The site on small ribosomal subunit protein uS19 posed a problem of mixed chemistry: a binder had to cover nonpolar side chains on exposed strands while accommodating the arginine-bearing loops beside them. All structures and binding outcomes reported here were computational predictions, and none came from an assay.

Target sequence: MPRSIKKGPFVDNHLIKKVEKAVAGNDKRPIKTWSRRSMIVPEMVGLTIAVHNGRLHVPVYVTENMVGYKLGEFAATRTFRGHSGDRKAKGAEESKASE

Starting minibinder, 67 residues: QREELARQIAELAVQAYEEFGPDVDPEEYLEDAVETAFKILGIKSKREQRRLRKFFRKIFKENGILQ

Folding the sequences together gives this model.
Amino acid sequence: MPRSIKKGPFVDNHLIKKVEKAVAGNDKRPIKTWSRRSMIVPEMVGLTIAVHNGRLHVPVYVTENMVGYKLGEFAATRTFRGHSGDRKAKGAEESKASE
Amino acid sequence: QREELARQIAELAVQAYEEFGPDVDPEEYLEDAVETAFKILGIKSKREQRRLRKFFRKIFKENGILQ
Repeated sequence: MPRSIKKGPFVDNHLIKKVEKAVAGNDKRPIKTWSRRSMIVPEMVGLTIAVHNGRLHVPVYVTENMVGYKLGEFAATRTFRGHSGDRKAKGAEESKASE
Repeated sequence: QREELARQIAELAVQAYEEFGPDVDPEEYLEDAVETAFKILGIKSKREQRRLRKFFRKIFKENGILQ
């Protein structure tokens, strides 16, 4: 009974079906998904997967170097401090000071 | 090589914005897209990050996503 665990890399079924369809049709349009936990597999290389980051679908262009990572690792998680270069620090310095 | 890939990524980000709706603030979308590009391209240098962000912004402006 392999139902308790999955062998090999985890990829959500609805995502892998979209990937297979896109590859078969040579469709380069972004694929929308919510599955941040799916592992990037070789079939995805060359596709753009728009991964939800809690707020919007961020385009993740899949390269060979990304195989084996999870999609969510490339889709920045949006929180109050989601901006890189956190220079506009309304109260953020107090937060960094662990207050 | 990396510059060529960065342009391709920026153009794909434009396409994804157009496909999944512009109900997201384009500045917020740009920030998320460029941070994702940093991870895809392995760019950790803040100088290179600024350069890439300016490049993405330019591409977004050329495609009418930013003013």

The binder's first helix lay against the target's Pro30, Pro59 and Tyr61, and its second ran past the target's Leu56, Val58 and Phe74. Each step made two substitutions in the binder's parent sequence, meaning the best design up to that point.

## Step 1

Tyr29 to Leu was paired with Arg50 to Lys. Tyr29 had rested on target Leu56 and Pro59, while Arg50 had no lasting partner. After these substitutions, the binder was predicted to bind far more loosely, and no reliable complex emerged. Loss of the aromatic ring was the likelier cause, since the other change was conservative and away from the interface.

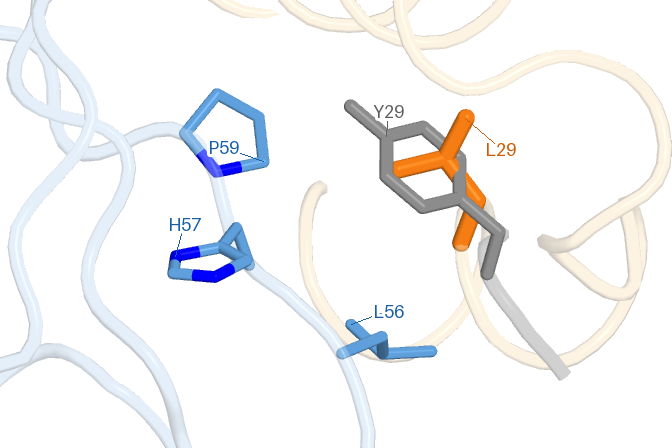
Tyr29 to Leu, overlaid on the parent pose near target Leu56 and Pro59, with the old side chain gray, the new one orange and target residues blue. These views use one predicted model apiece and draw its polar contacts as dashes; the text goes by what most predictions agree on, which may be fewer bonds.

## Step 2

Ala16 to Pro and Phe20 to Thr altered the first helix, where both residues had touched target Pro30. Ala16 had also met target Pro59, and Phe20 target Lys32 and Ala50. Predicted binding was much weaker than the parent's, with no credible placement. Proline may have disrupted the helix, and threonine offered little nonpolar surface.

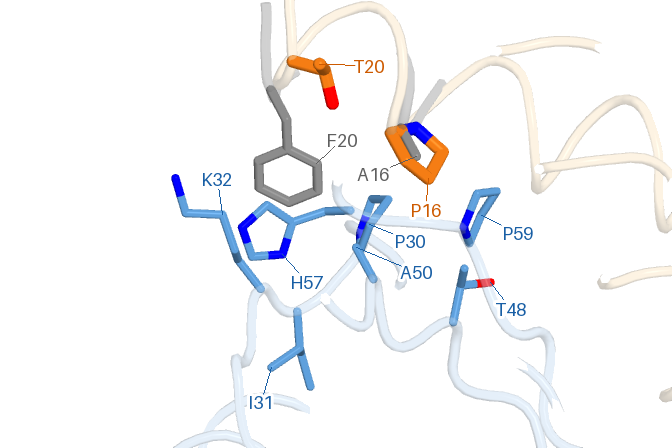
Ala16 to Pro and Phe20 to Thr, overlaid on the parent pose near target Pro30, Lys32 and Pro59.

## Step 3

Glu28 to Arg replaced the salt-bridge partner of target Arg55, and Tyr29 to Arg replaced the ring over target Leu56 and Pro59. The prediction was a large regression, and the binder's position became uncertain. Added positive charge plausibly repelled this basic part of the target.

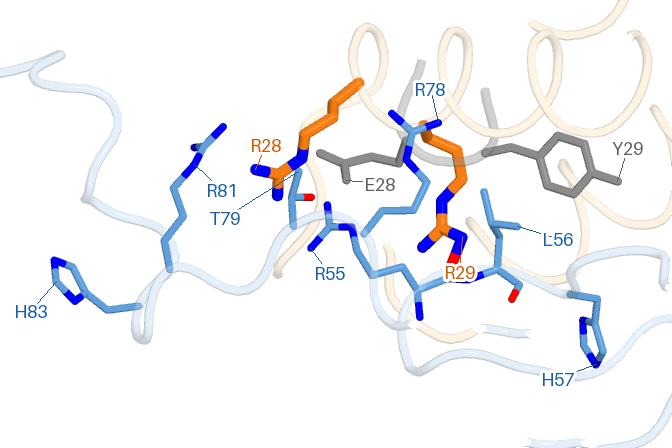
Glu28 to Arg and Tyr29 to Arg, with target Arg55, Leu56 and Arg78.

## Step 4

Gly21 to Asn changed a loop residue with no stable contact. Lys39 to Arg changed one that touched target Phe74 and hydrogen-bonded to the backbone of target Glu73. The computed consequence was a gain in binding, and the variant became the parent sequence.

Asn21 lay against target His57 and hydrogen-bonded to its backbone, while Arg39 kept the lysine's contacts and reached target Ala76. Either addition could have outweighed the losses elsewhere, which included binder Asp32's salt bridge to target Arg78.

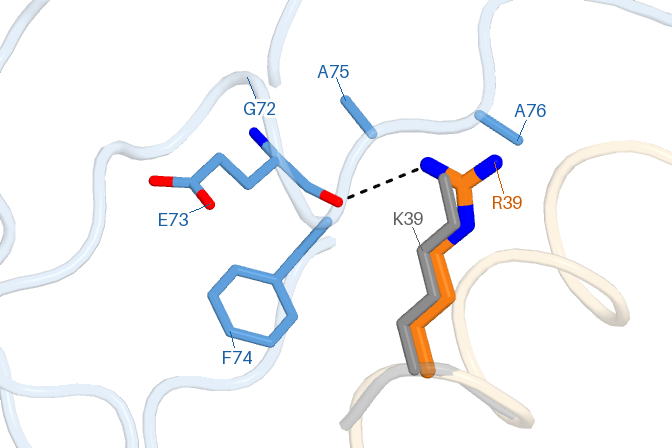
Lys39 to Arg, with target Glu73, Phe74 and Ala76.

## Step 5

Thr36 to Phe accompanied Arg39 to Trp. Thr36 had touched target Val58 and Val60 and hydrogen-bonded to the backbone of target Phe74 and Ala76, beside Arg39's bond to target Glu73. Relative to the parent, the pair was predicted to strongly disfavor complex formation, leaving no dependable pose. The large rings probably suited this stretch of exposed backbone poorly.

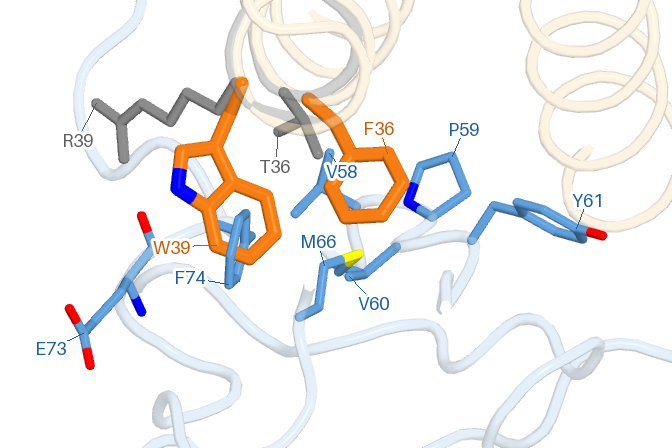
Thr36 to Phe and Arg39 to Trp, overlaid on the parent pose near target Val58, Val60 and Phe74.

## Step 6

Val24 to Tyr enlarged a loop residue touching target Leu56, and Arg39 to Lys restored the original residue beside target Glu73, Phe74 and Ala76. The model suggested much lower affinity and settled on no arrangement. Because the starting design had accommodated lysine, crowding by tyrosine was the stronger suspect.

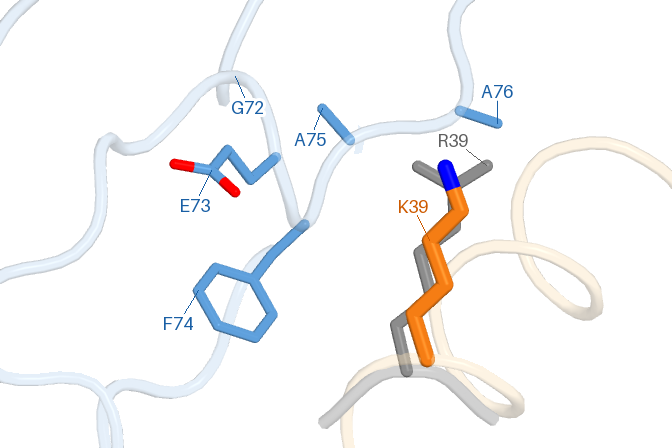
Arg39 to Lys, with target Glu73, Phe74 and Ala76.

## Step 7

Tyr29 to Lys was combined with Asp32 to Glu. Tyr29 had covered target Leu56 and Pro59, and Asp32 had hydrogen-bonded to target Asn53 and touched Leu56 and Thr79. The variant was expected to bind far more loosely. Lys29 found no regular partner, and Glu32 paired with target Arg78 instead of Asn53. The new salt bridge apparently could not offset the lost interactions.

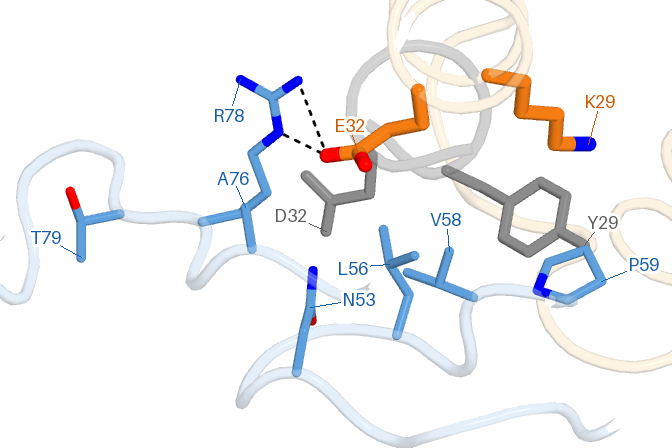
Tyr29 to Lys and Asp32 to Glu, with target Asn53, Leu56, Pro59 and Arg78.

## Step 8

Gln15 to Lys and Ile40 to Met changed residues resting, respectively, on target Pro30 and on target Val60, Tyr61 and Met66. Computed binding was weaker than the parent's. Met40 kept the same neighbors, but Lys15 only grazed the proline, and binder Ala16, Tyr29 and Thr36 lost some packing. A looser overall fit may have been responsible.

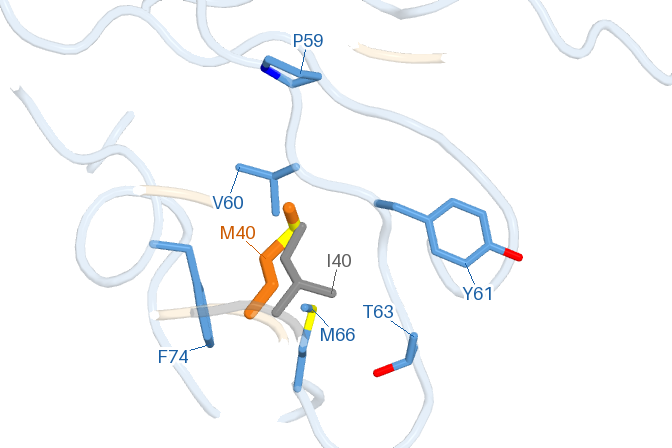
Ile40 to Met, with target Val60, Tyr61 and Met66.

## Step 9

Phe20 to Glu replaced the ring lying among target Pro30, Ile31, Lys32, Ala50 and His57. Thr36 to Met replaced the hydroxyl-bearing residue bonded to the backbone of target Phe74 and Ala76. A severe regression was predicted, without a trustworthy complex. Charge on a largely nonpolar patch, or the missing hydrogen bonds, could have explained it.

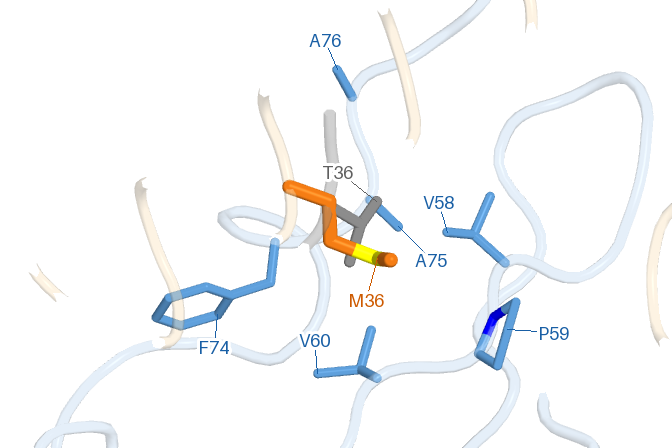
Thr36 to Met, with target Val58, Phe74 and Ala76.

## Step 10

Tyr29 to Gly removed the side chain covering target Leu56 and Pro59, and Arg39 to Tyr changed the partner of the target's Glu73 backbone. The modelled consequence was a large loss of binding, with the pose unresolved. Glycine probably left the nonpolar surface bare and may have destabilized the helix, although the substitutions were not separated.

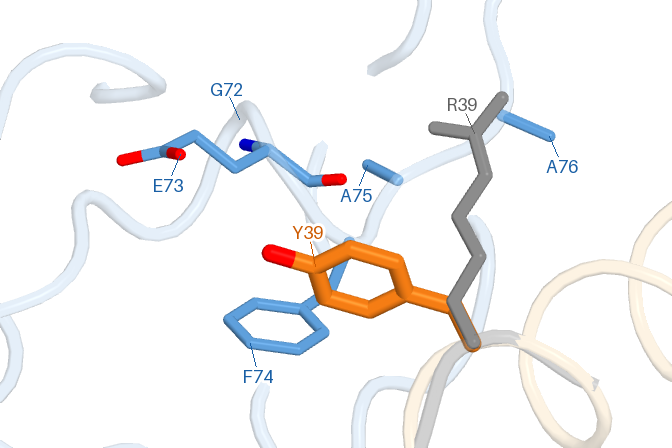
Arg39 to Tyr, overlaid on the parent pose near target Glu73, Phe74 and Ala76.

## Step 11

Ala16 to Val and Glu35 to Arg changed residues that had touched target Pro30 and Ala76, respectively. Relative to the parent, the pair was predicted to favor complex formation, and it was carried forward as the new parent sequence.

Val16 spanned target Pro30, Ala50 and Pro59, plausibly filling space that alanine had left. Arg35 hydrogen-bonded to the backbone of target Thr77, while binder Thr36 lost touch with target Val60. Neither substitution could be credited alone.

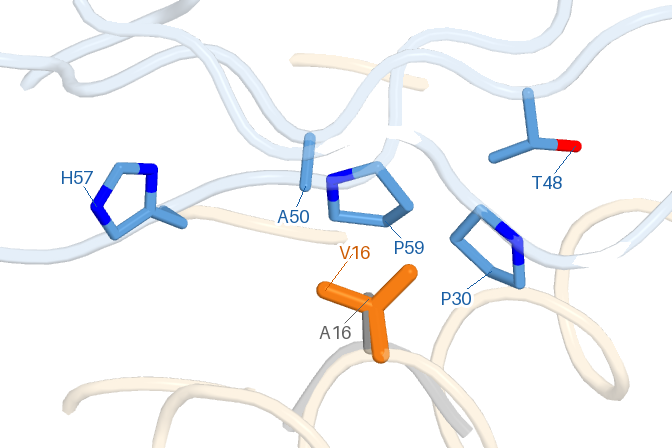
Ala16 to Val, with target Pro30, Ala50 and Pro59.

## Step 12

Asp32 to Glu lengthened the side chain engaging target Asn53, Arg55 and Leu56, and Arg35 to Glu reverted the partner of target Thr77. The model suggested far lower affinity. Glu32 retained Asn53 and Leu56 but lost the Arg55 salt bridge, and Glu35 merely brushed target Ala76. Binder Tyr29 and Thr36 also lost contacts, suggesting a poorly seated second helix.

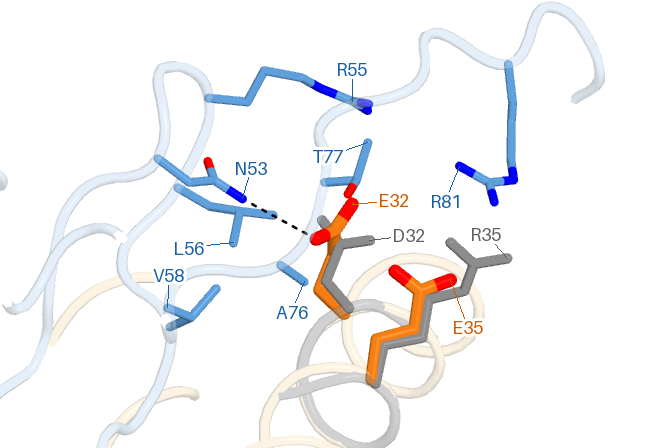
Asp32 to Glu and Arg35 to Glu near target Asn53, Arg55 and Thr77, with the parent overlaid on the new pose.

## Step 13

Glu19 to Asn changed a residue just grazing target Pro30. Thr36 to Pro changed one that touched target Val58 and hydrogen-bonded to the backbone of target Phe74 and Ala76. Looser binding was predicted. Asn19 had no persistent contact, and Pro36 lay against target Val58, Val60 and Phe74 without the hydrogen bonds. Packing apparently did not compensate, and proline may have strained the helix.

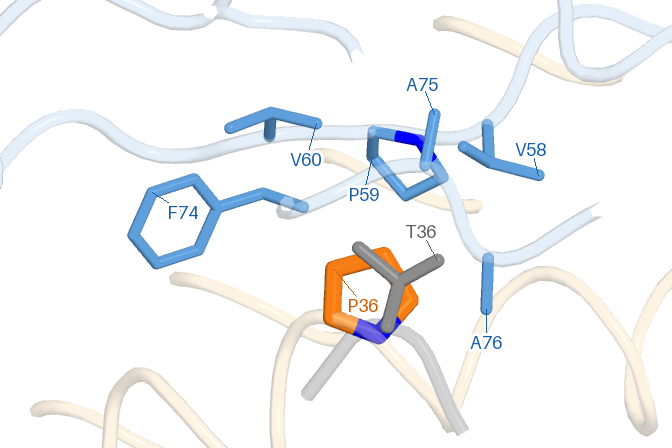
Thr36 to Pro, with target Val58, Val60 and Phe74.

## Step 14

Leu12 to Ile, beside target Thr48 and Tyr61, accompanied Asp32 to Trp, beside target Asn53, Arg55 and Leu56. Computed binding fell below the parent's. Ile12 kept its neighbors, and Trp32 spread across target Leu56, Ala76, Thr77 and Arg78. This broader coverage seemingly did not repay the loss of aspartate's hydrogen bond and salt bridge.

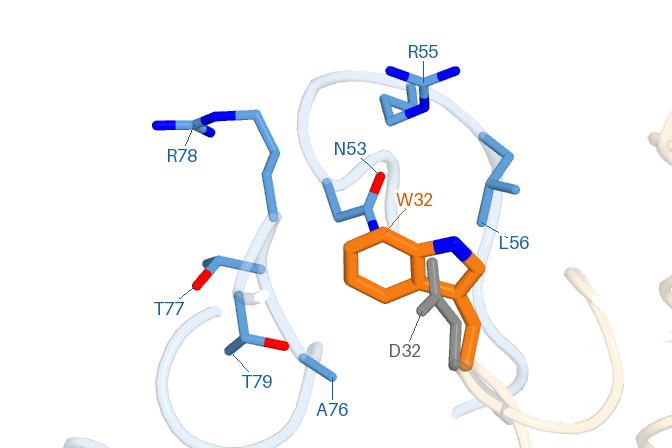
Asp32 to Trp near target Asn53, Arg55 and Arg78, with the parent overlaid on the new pose.

## Step 15

Phe20 to Val and Arg39 to Tyr replaced the ring on target Pro30, Lys32 and Ala50 and the residue bonded to target Glu73. The prediction was a large regression. Val20 touched only target Lys32 and His57, and Tyr39 only target Phe74. Binder Arg35 also sat close to target Arg78, so repulsion may have compounded the lost packing and hydrogen bonding.

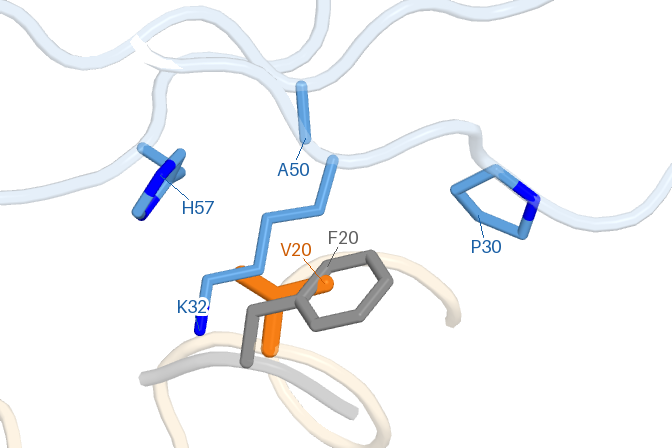
Phe20 to Val, with target Pro30, Lys32, Ala50 and His57.

## Step 16

Gln8 to Leu changed a residue in marginal contact with target Tyr61, and Ala13 to Phe enlarged one resting on target Pro59. The computed consequence was a large loss of binding. Leu8 had no stable partner. Phe13 still touched the proline, but the binder shifted, and its Leu5 and Ile9 left target Tyr61. The ring had probably wedged the first helix out of place.

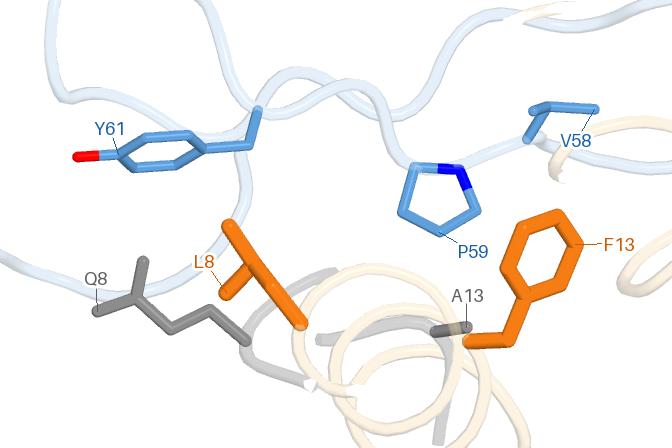
Gln8 to Leu and Ala13 to Phe, with target Pro59 and Tyr61.

## Step 17

Phe20 to Tyr added a hydroxyl to the ring on target Pro30, Lys32 and Ala50, and Val24 to Lys put charge beside target Leu56. The pair was predicted to strongly disfavor complex formation, and no convincing pose remained. A buried hydroxyl or the loss of valine's nonpolar contact might have been responsible.

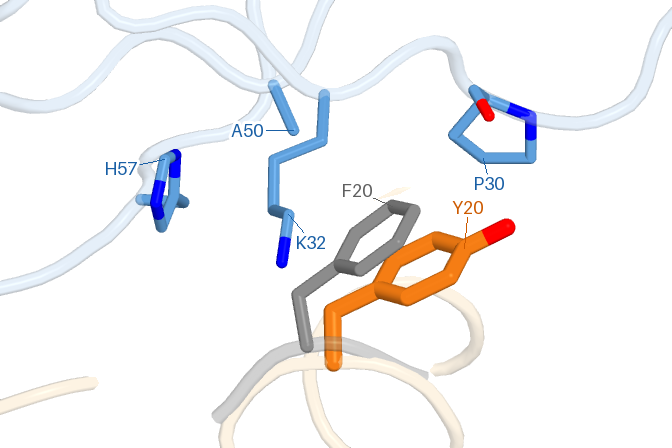
Phe20 to Tyr, overlaid on the parent pose near target Pro30, Lys32 and Ala50.

## Step 18

Glu31 to Arg, at a position without lasting contact, accompanied Asp32 to Glu, at the partner of target Asn53, Arg55 and Leu56. The model suggested much lower affinity. Arg31 remained unengaged, while Glu32 exchanged target Asn53 and Arg55 for Arg78. All the Glu32 variants had lost the parent's polar pairing in some way, suggesting that side-chain length mattered, although each carried another substitution.

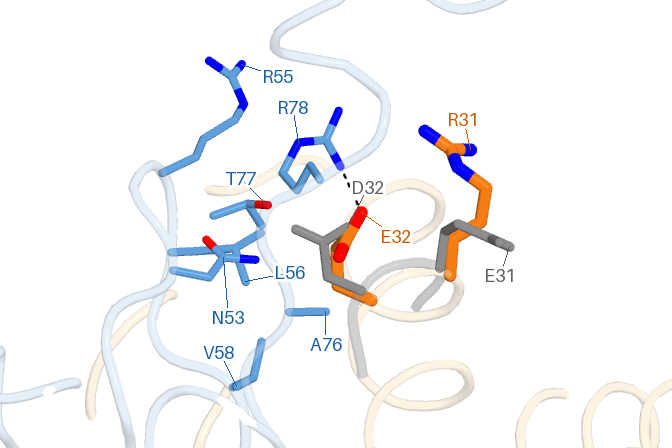
Glu31 to Arg and Asp32 to Glu, with target Asn53, Arg55 and Arg78.

## Final design and interface preferences

The best design came from step 11 and carried Ala16 to Val, Gly21 to Asn, Glu35 to Arg and Lys39 to Arg. It was predicted to bind far better than the starting sequence, with a confidently modelled interface.

Final sequence: QREELARQIAELAVQVYEEFNPDVDPEEYLEDAVRTAFRILGIKSKREQRRLRKFFRKIFKENGILQ

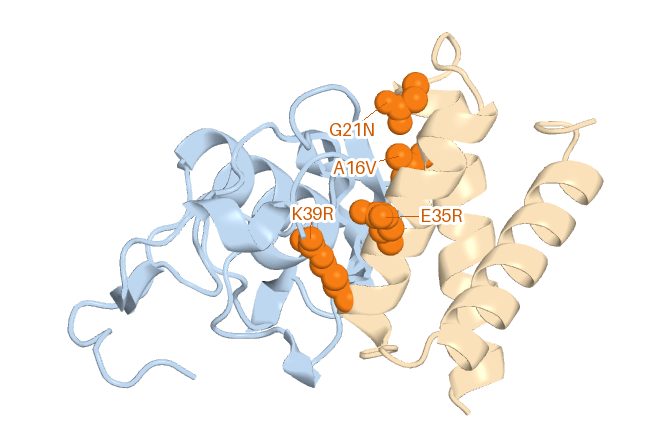
The final complex, with the target pale blue, the binder pale orange and side chains differing from the start as orange spheres.

Because substitutions came in pairs, preferences at single positions remained inferences. The predictions favored closely fitted nonpolar side chains over the target's strands. Binder Leu5, Ile9, Leu12 and Ile40 gathered around target Tyr61, small Ala13 and Val16 met target Pro59, and Phe20 covered target Pro30 and Ala50. Binder Val24 and aromatic Tyr29 rested on target Leu56.

Around this core, the predictions favored acidic binder residues facing target Arg55, namely Glu28 and the short Asp32, which also bonded to target Asn53. They also favored hydrogen-bond donors facing the target's backbone: binder Asn21 at His57, and binder Arg35, Thr36 and Arg39 along Glu73 to Thr77.

The changes to avoid, according to the predictions, were bulky rings at binder positions 13, 24, 36 and 39, replacement of Phe20 or Tyr29, lengthening of Asp32, proline within the contacting helices, and positive charge facing target Arg55.